# Side-chain swaps in a nanobody against holo-[acyl-carrier-protein] synthase

Target, from the Bacteroidota/Chlorobiota group: MIKGIGVDNVDVRRIARTLQQYGERFEQKIFTPEEIVYCRWSPERTAERYAARFAAKEAFAKAIGTGVRLGFRWREVSVGKEKTGRPILYLSGGMAERYGHLRSHISLSHTDDMAIAMIVLEEEL

Starting nanobody: EVQLVESGGGLVQPGGSLRLSCAASGYDDILDYMGWYRQAPGKGREFVAAIYLVSPPEYADSVKGRFTISRDNSKNTVYLQMNSLRAEDTAVYYCAAKDGPYDPPEYWGQGTQVTVSS

A model of the two together, with the target as the first chain:
Amino acid sequence: MIKGIGVDNVDVRRIARTLQQYGERFEQKIFTPEEIVYCRWSPERTAERYAARFAAKEAFAKAIGTGVRLGFRWREVSVGKEKTGRPILYLSGGMAERYGHLRSHISLSHTDDMAIAMIVLEEEL
Amino acid sequence: EVQLVESGGGLVQPGGSLRLSCAASGYDDILDYMGWYRQAPGKGREFVAAIYLVSPPEYADSVKGRFTISRDNSKNTVYLQMNSLRAEDTAVYYCAAKDGPYDPPEYWGQGTQVTVSS
Repeated sequence: MIKGIGVDNVDVRRIARTLQQYGERFEQKIFTPEEIVYCRWSPERTAERYAARFAAKEAFAKAIGTGVRLGFRWREVSVGKEKTGRPILYLSGGMAERYGHLRSHISLSHTDDMAIAMIVLEEEL
Repeated sequence: EVQLVESGGGLVQPGGSLRLSCAASGYDDILDYMGWYRQAPGKGREFVAAIYLVSPPEYADSVKGRFTISRDNSKNTVYLQMNSLRAEDTAVYYCAAKDGPYDPPEYWGQGTQVTVSS
């Protein structure tokens, strides 16, 4: 049973400007160490990769519902990769305690200036 | 403990302008949200404008095109430029902030009075 769907898009240029303004403080506020390593791997794509991950975190927040998300934390929702190279969603802390029982599906895409993430949360049974 | 201090309120004639400031202190990180609410006598507190860390600024329909919210690049300070003021803009204006993108505002200032009168 589908429990929630979220979609979000993020302007890569806004991410780039925020990185320029706040640097490491922005990265460490929003992204996990694992995400930072991945995003920084290619300097040309750092802002694009951060934008996709930011969009995924926002899409997750939308998928769980706006009225009940006291305690949402950016770094408790992390985008990683399966061995196959597919993006997957990792939860930690309070987000894992509340929503770790749901199966999550994630898809990422981008255009020249926009990154897009979609998340579907489902409950088995 | 986060503290928000508003300034810039005052008395102005219809059609005039004011610029409100809100400085946040006691927080070592970047706030996800800073914004403005207002409360007229005998009415509830209403949303005016918000500025986010990444997303575009947001405005109440009643102030779009007249008010502009902005943020100091180096500090947790937010401004509200209010142009073309009207009598119905008379209110106490409260600065608000939160550290969590989807929670209600967590921190509030003491308010600054804006009066638009002939």

The target site combined helical residues, including R14, Y22, F26, K29, F54 and E58, with a short stretch of strand and the R69–R73 loop. In the starting binder, I30 and D32 (CDR1) met target K29, L53 and V54 (CDR2) lay against target aromatic rings, and P101 and Y102 (CDR3) rested on target F72.

All structures and binding effects here were computed, and none was measured. Numbering is sequential along each chain, not by antibody convention, and every swap was in the binder.

## The CDRs around target K29

In round 1, adding L31F/D99G/G100Y was predicted to tighten binding. Y100 lay against target R73, offering a ring where glycine had no side chain. G99 traded a salt bridge to target K29 for a backbone hydrogen bond, and F31 grazed the same lysine. No swap could be credited alone, and all three were carried forward.

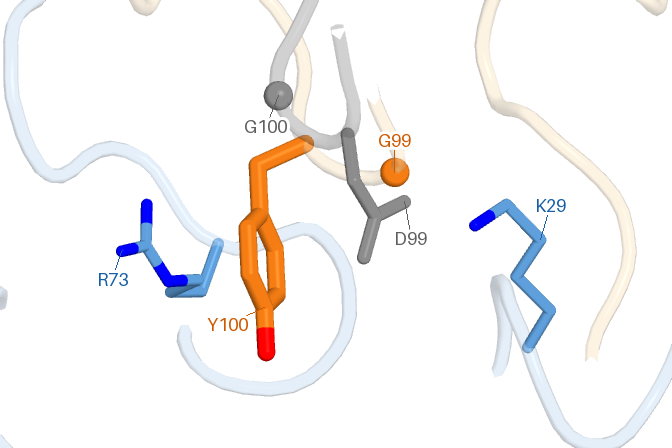
D99G and G100Y with target K29 and R73, showing old side chains in gray, new ones in orange and target residues in blue. Each close-up shows one of several predicted models, with close polar atoms joined by dashes; some don't hold up in repeat predictions, and the text doesn't count them.

Carrying L53F/P57N in round 2, the binder formed a far weaker predicted interaction than the running best and could not be placed reliably. L53 had nestled against target Y22 and K29, its backbone hydrogen-bonded to T18. A rigid ring may have crowded that space, although P57N could have contributed.

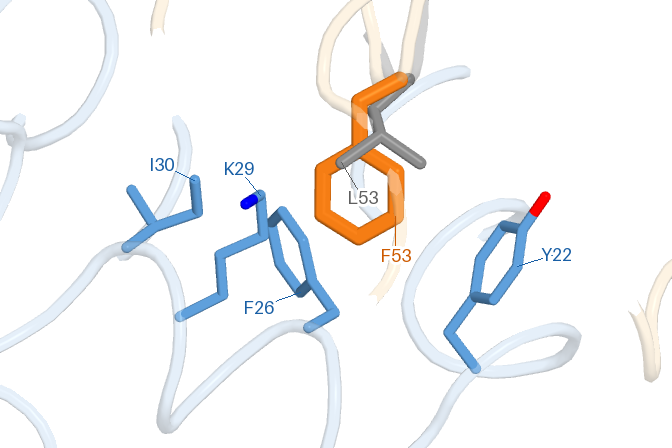
L53F with target Y22, F26, K29 and I30.

Y33E, placed in the running best in round 3, shifted predicted binding favorably and was kept. Neither side chain touched the target consistently, and binder D103 lost a hydrogen bond to the target G71 backbone, so the contacts did not explain the gain.

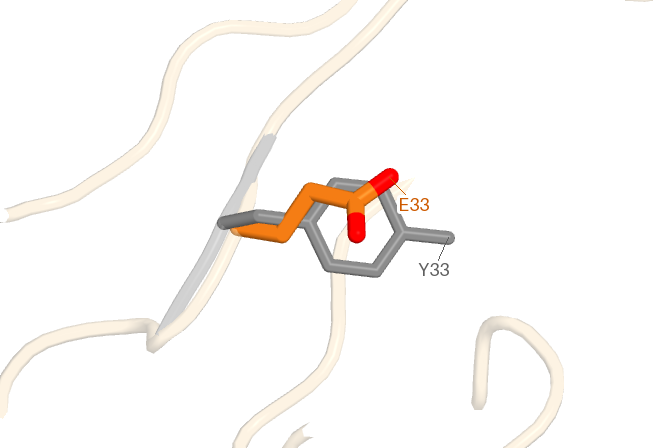
Y33E, with no target residue close enough to be drawn.

The D29E/I30L/D32Y mutant of round 4 was expected to bind less avidly than the running best. E29 kept the salt bridge to target K29 but lost a backbone hydrogen bond to R25. L30 shifted its nonpolar contact from target K29 to F26, and Y32 hydrogen-bonded to target E58 instead of W74. Binder Y102 and D103 lost contacts with target F72 and R73, suggesting that the bulkier CDR1 disturbed CDR3.

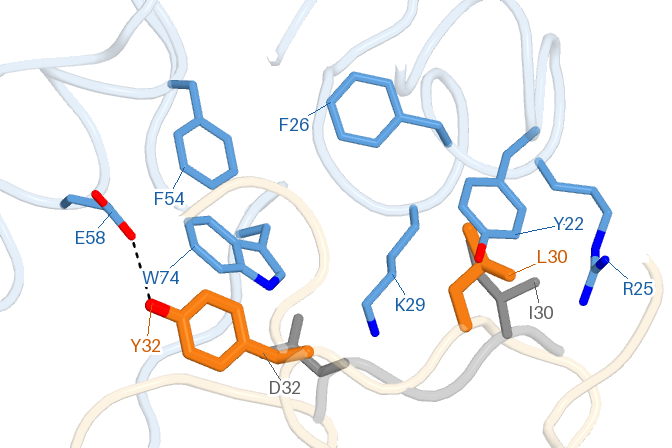
I30L and D32Y with target Y22, R25, F26, K29, F54, E58 and W74.

Round 5 examined F31M/G99D, which impaired predicted binding. M31 brushed target K29 as phenylalanine had, and D99 kept the backbone hydrogen bond to it without regaining the salt bridge. These similar contacts left the loss unexplained.

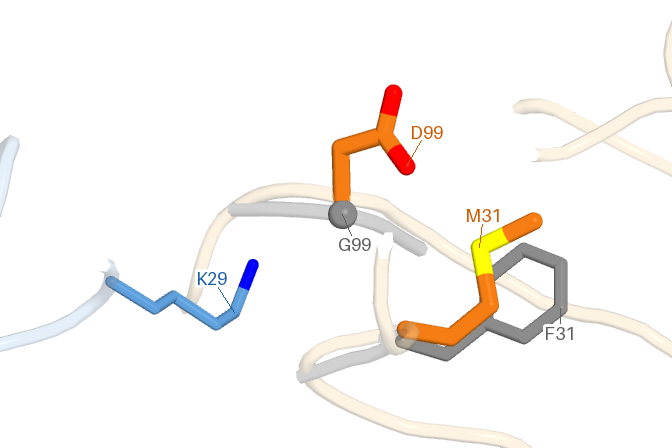
G99D and F31M with target K29.

## The helical face and the adjoining loop

Adding I30Y/S55D/P104W in round 6 was predicted to weaken binding greatly, and no dependable complex emerged. I30 had fitted among target Y22, R25 and K29, where tyrosine might be too large. S55 had made a backbone hydrogen bond to target R14, and P104 had skimmed V68. Any of the swaps could have been responsible.

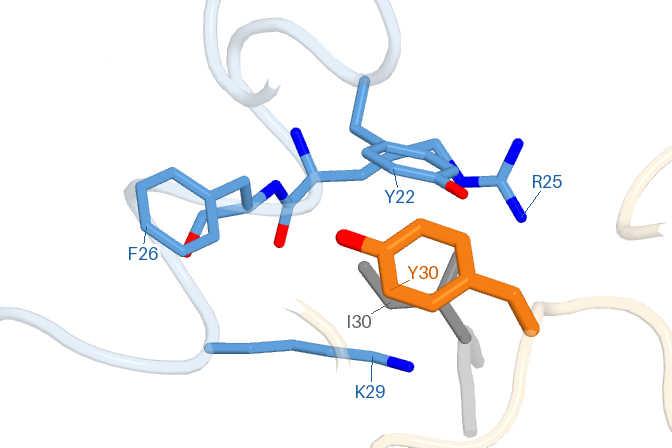
I30Y with target Y22, R25, F26 and K29.

With V54S/D103E/P104W in round 7, the modelled interaction was far weaker than that of the running best, and its geometry was uncertain. V54 had contacted target I15, F26 and F54, a hydrophobic patch poorly suited to serine. E103 kept the charge that had paired with target R73 but lengthened the side chain, and P104W again confounded the result.

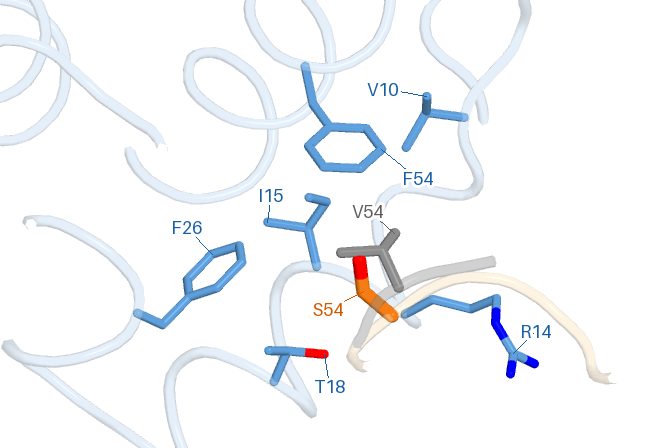
V54S, laid onto the earlier design's pose, with target V10, R14, I15, T18, F26 and F54.

In round 8, D29G/I30L/D32N shifted predicted binding sharply for the worse, leaving no trustworthy placement. D29 had formed a salt bridge with target K29, and D32 had lain against that lysine while hydrogen-bonding to W74. Removing both negative charges plausibly hurt, although I30L was shared with the weaker round 4 variant.

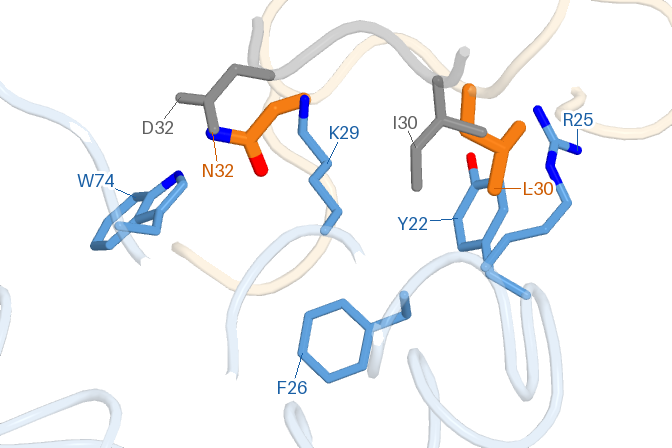
I30L and D32N, laid onto the earlier design's pose, with target Y22, R25, F26, K29 and W74.

The L53K/Y102W/P104M mutant of round 9 was expected to bind far less avidly, and its position on the target was unresolved. K53 would bring positive charge near target K29. W102 lacked the hydroxyl suited to Y102's hydrogen bond with target E58, and M104 replaced a conformationally restricted proline. Their effects could not be separated.

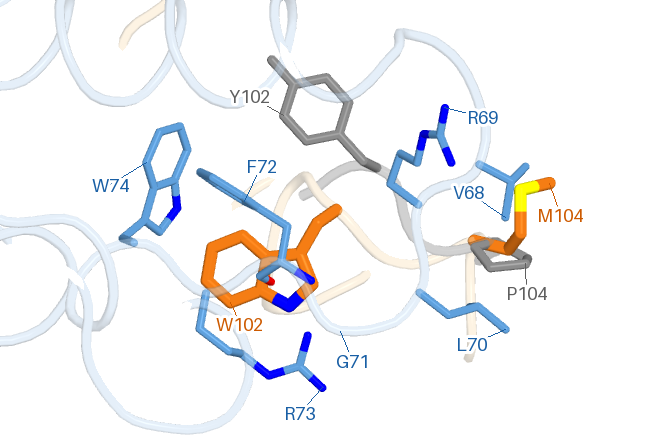
Y102W and P104M, laid onto the earlier design's pose, with target V68 through W74.

Round 10 tested D28N/L53V/P56S, which severely impaired predicted binding. V53 touched target F26 and K29 but lost leucine's contact with Y22 and the backbone hydrogen bond to T18. S56 only grazed target R14, on which proline had rested, and N28 lost a faint contact with R25. Binder D29, I30 and N73 also lost contacts, suggesting a general loosening along the helical face.

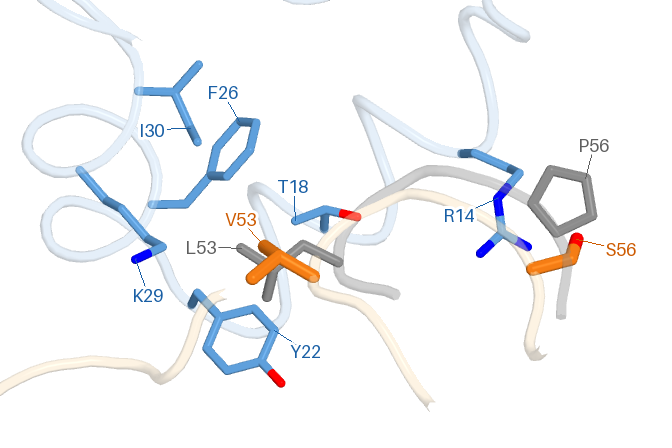
L53V and P56S with target R14, T18, Y22, F26, K29 and I30.

## CDR2 near target R14 and CDR3 near target R73

Adding S55V alone in round 11 was predicted to make binding much weaker, with no credible bound arrangement. Serine had engaged target R14 through a backbone hydrogen bond. Valine's branching close to the main chain may have disfavored the local loop shape.

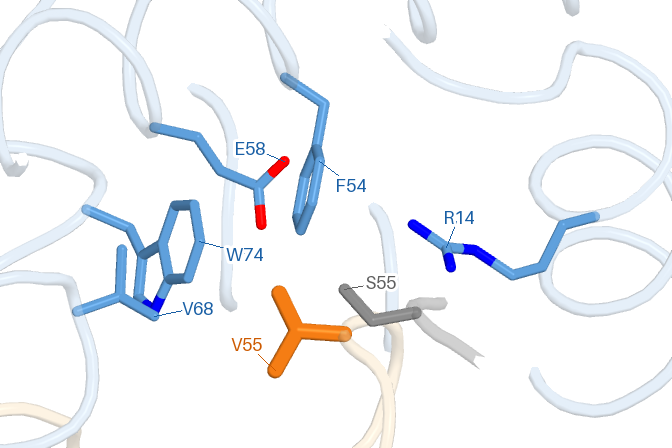
S55V with target R14, F54, E58, V68 and W74.

Carrying P57V in round 12, the binder roughly matched the running best in predicted binding, and the swap was not kept. Proline's light touch on target R14 disappeared, consistent with a peripheral position. Elsewhere, binder I30 and D103 gained contacts with target F26 and G71, while N73 lost its hydrogen bond to target Q21.

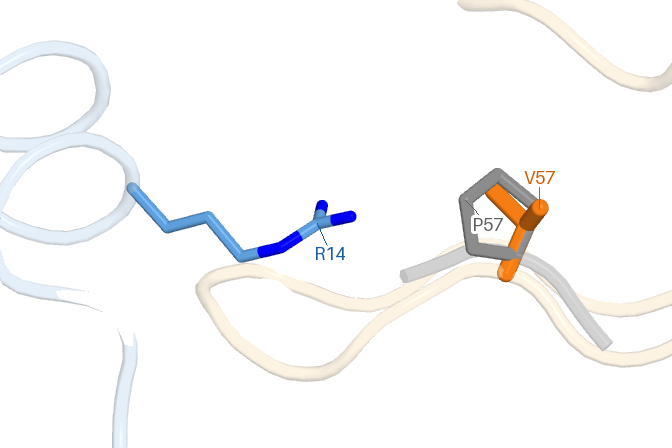
P57V with target R14.

S55G/Y102F/D103H, introduced in round 13, shifted predicted binding very unfavorably and gave no reliable pose. F102 lacked a hydroxyl for target E58, H103 lacked the negative charge for target R73, and G55 may have loosened CDR2. Each was a plausible cause.

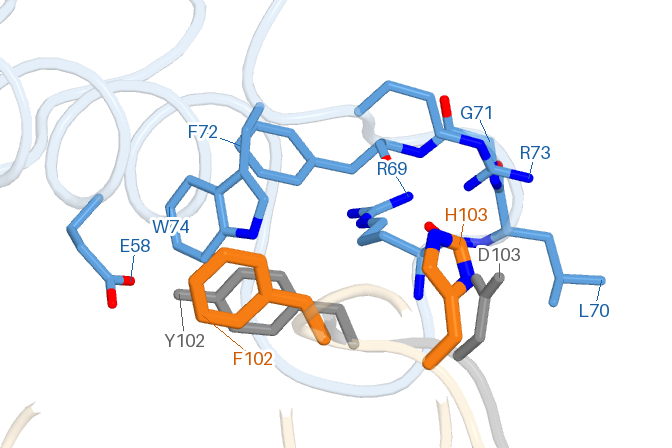
Y102F and D103H, laid onto the earlier design's pose, with target E58 and R69 through W74.

The G99D/Y100G/E106D mutant of round 14 was expected to bind less avidly than the running best. D99 recovered its salt bridge to target K29, but G100 gave up tyrosine's contact with R73, and position 106 stayed clear of the target. Together with rounds 1 and 5, this suggested a preference for the G99/Y100 pair.

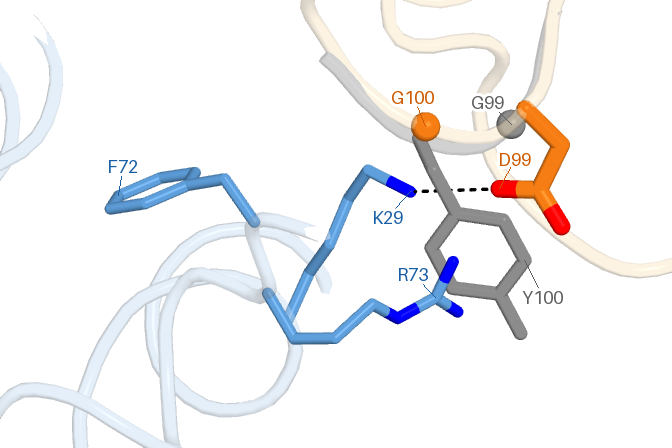
G99D and Y100G with target K29, F72 and R73.

Round 15 examined P104Q, which by itself greatly impaired predicted binding and left the complex ill-defined. Proline had only skimmed target V68, so its value probably lay in shaping CDR3. The tryptophan and methionine variants at this position fitted that inference.

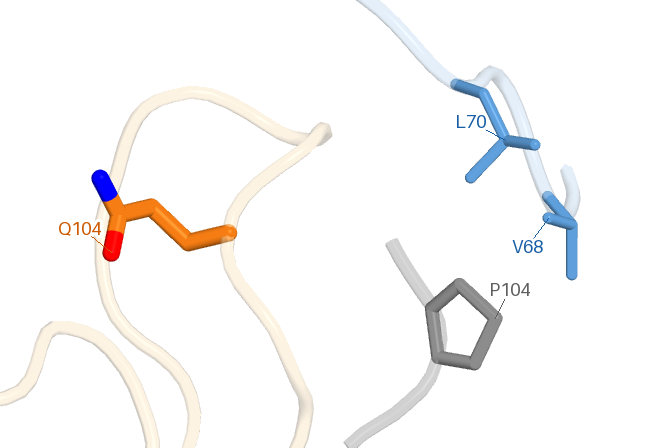
P104Q, laid onto the earlier design's pose, with target V68 and L70.

In round 16, adding P57F was predicted to weaken binding. Like proline, phenylalanine only brushed target R14, while binder L53 and D103 gained contacts. The contacts did not explain why this ring fared worse than valine.

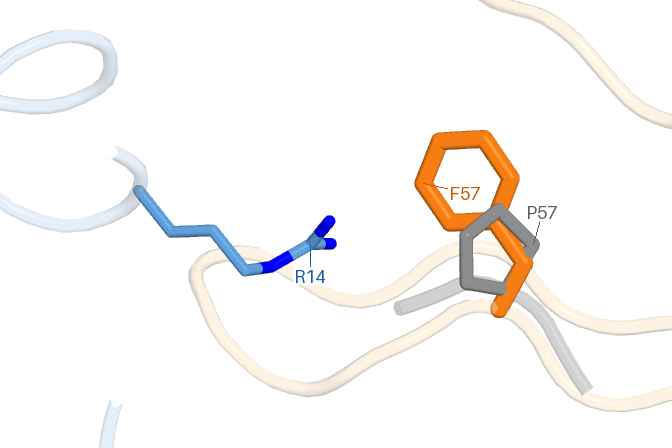
P57F with target R14.

Carrying Y52G/S55K in round 17, the binder formed a stronger predicted interaction than the running best, and both swaps were kept. In place of serine's backbone hydrogen bond to target R14, K55 made a salt bridge with D8, hydrogen-bonded to the N9 backbone and lay along F54. Its long, unbranched chain and positive tip appeared to suit this acidic, partly nonpolar spot. Position 52 had no lasting target contact before or after, but glycine may have helped CDR2 adjust, so lysine could not take sole credit. Binder R71 and N73 lost hydrogen bonds to target Y22 and Q21.

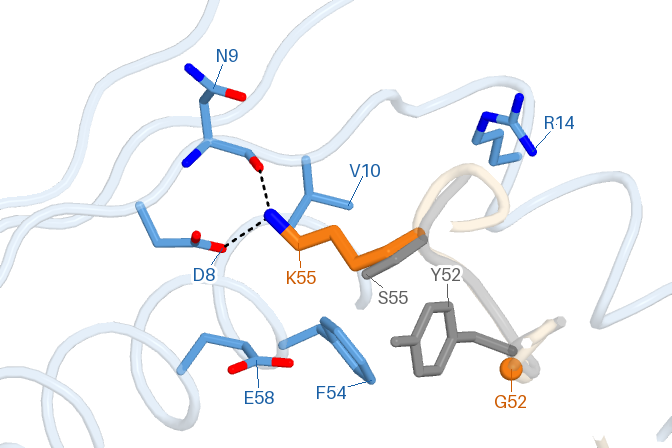
S55K and Y52G with target D8, N9, V10, R14, F54 and E58.

## The assembled interface

The best design overall carried L31F/Y33E/Y52G/S55K/D99G/G100Y. Its predicted binding was far better than that of the starting nanobody, with moderate confidence in the modelled interface.

Final nanobody: EVQLVESGGGLVQPGGSLRLSCAASGYDDIFDEMGWYRQAPGKGREFVAAIGLVKPPEYADSVKGRFTISRDNSKNTVYLQMNSLRAEDTAVYYCAAKGYPYDPPEYWGQGTQVTVSS

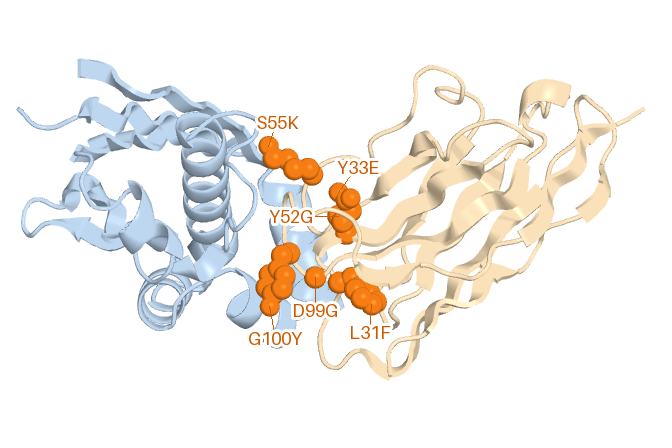
The whole final complex, with the target in pale blue, the binder in pale orange and side chains that differ from the start as orange spheres.

The predictions favored aliphatic side chains on the helical face: binder I30 and L53 against target Y22 and K29, and V54 against I15, F26 and F54. They favored aspartates at binder 29 and 32 near target K29, and lysine at 55, accompanied by G52, reaching target D8. In CDR3, they favored G99 beside target K29, Y100 and D103 at R73, P101 on F72 and W74, and Y102 donating a hydrogen bond to E58. Binder E33 and P104 were also preferred, despite little or no direct contact.

The clearest changes to avoid were valine at binder 55, glutamine at 104 and, less severely, phenylalanine at 57. Replacements at binder 30, 32, 53, 54, 102 and 103 were also disfavored, although these were tested only in combination.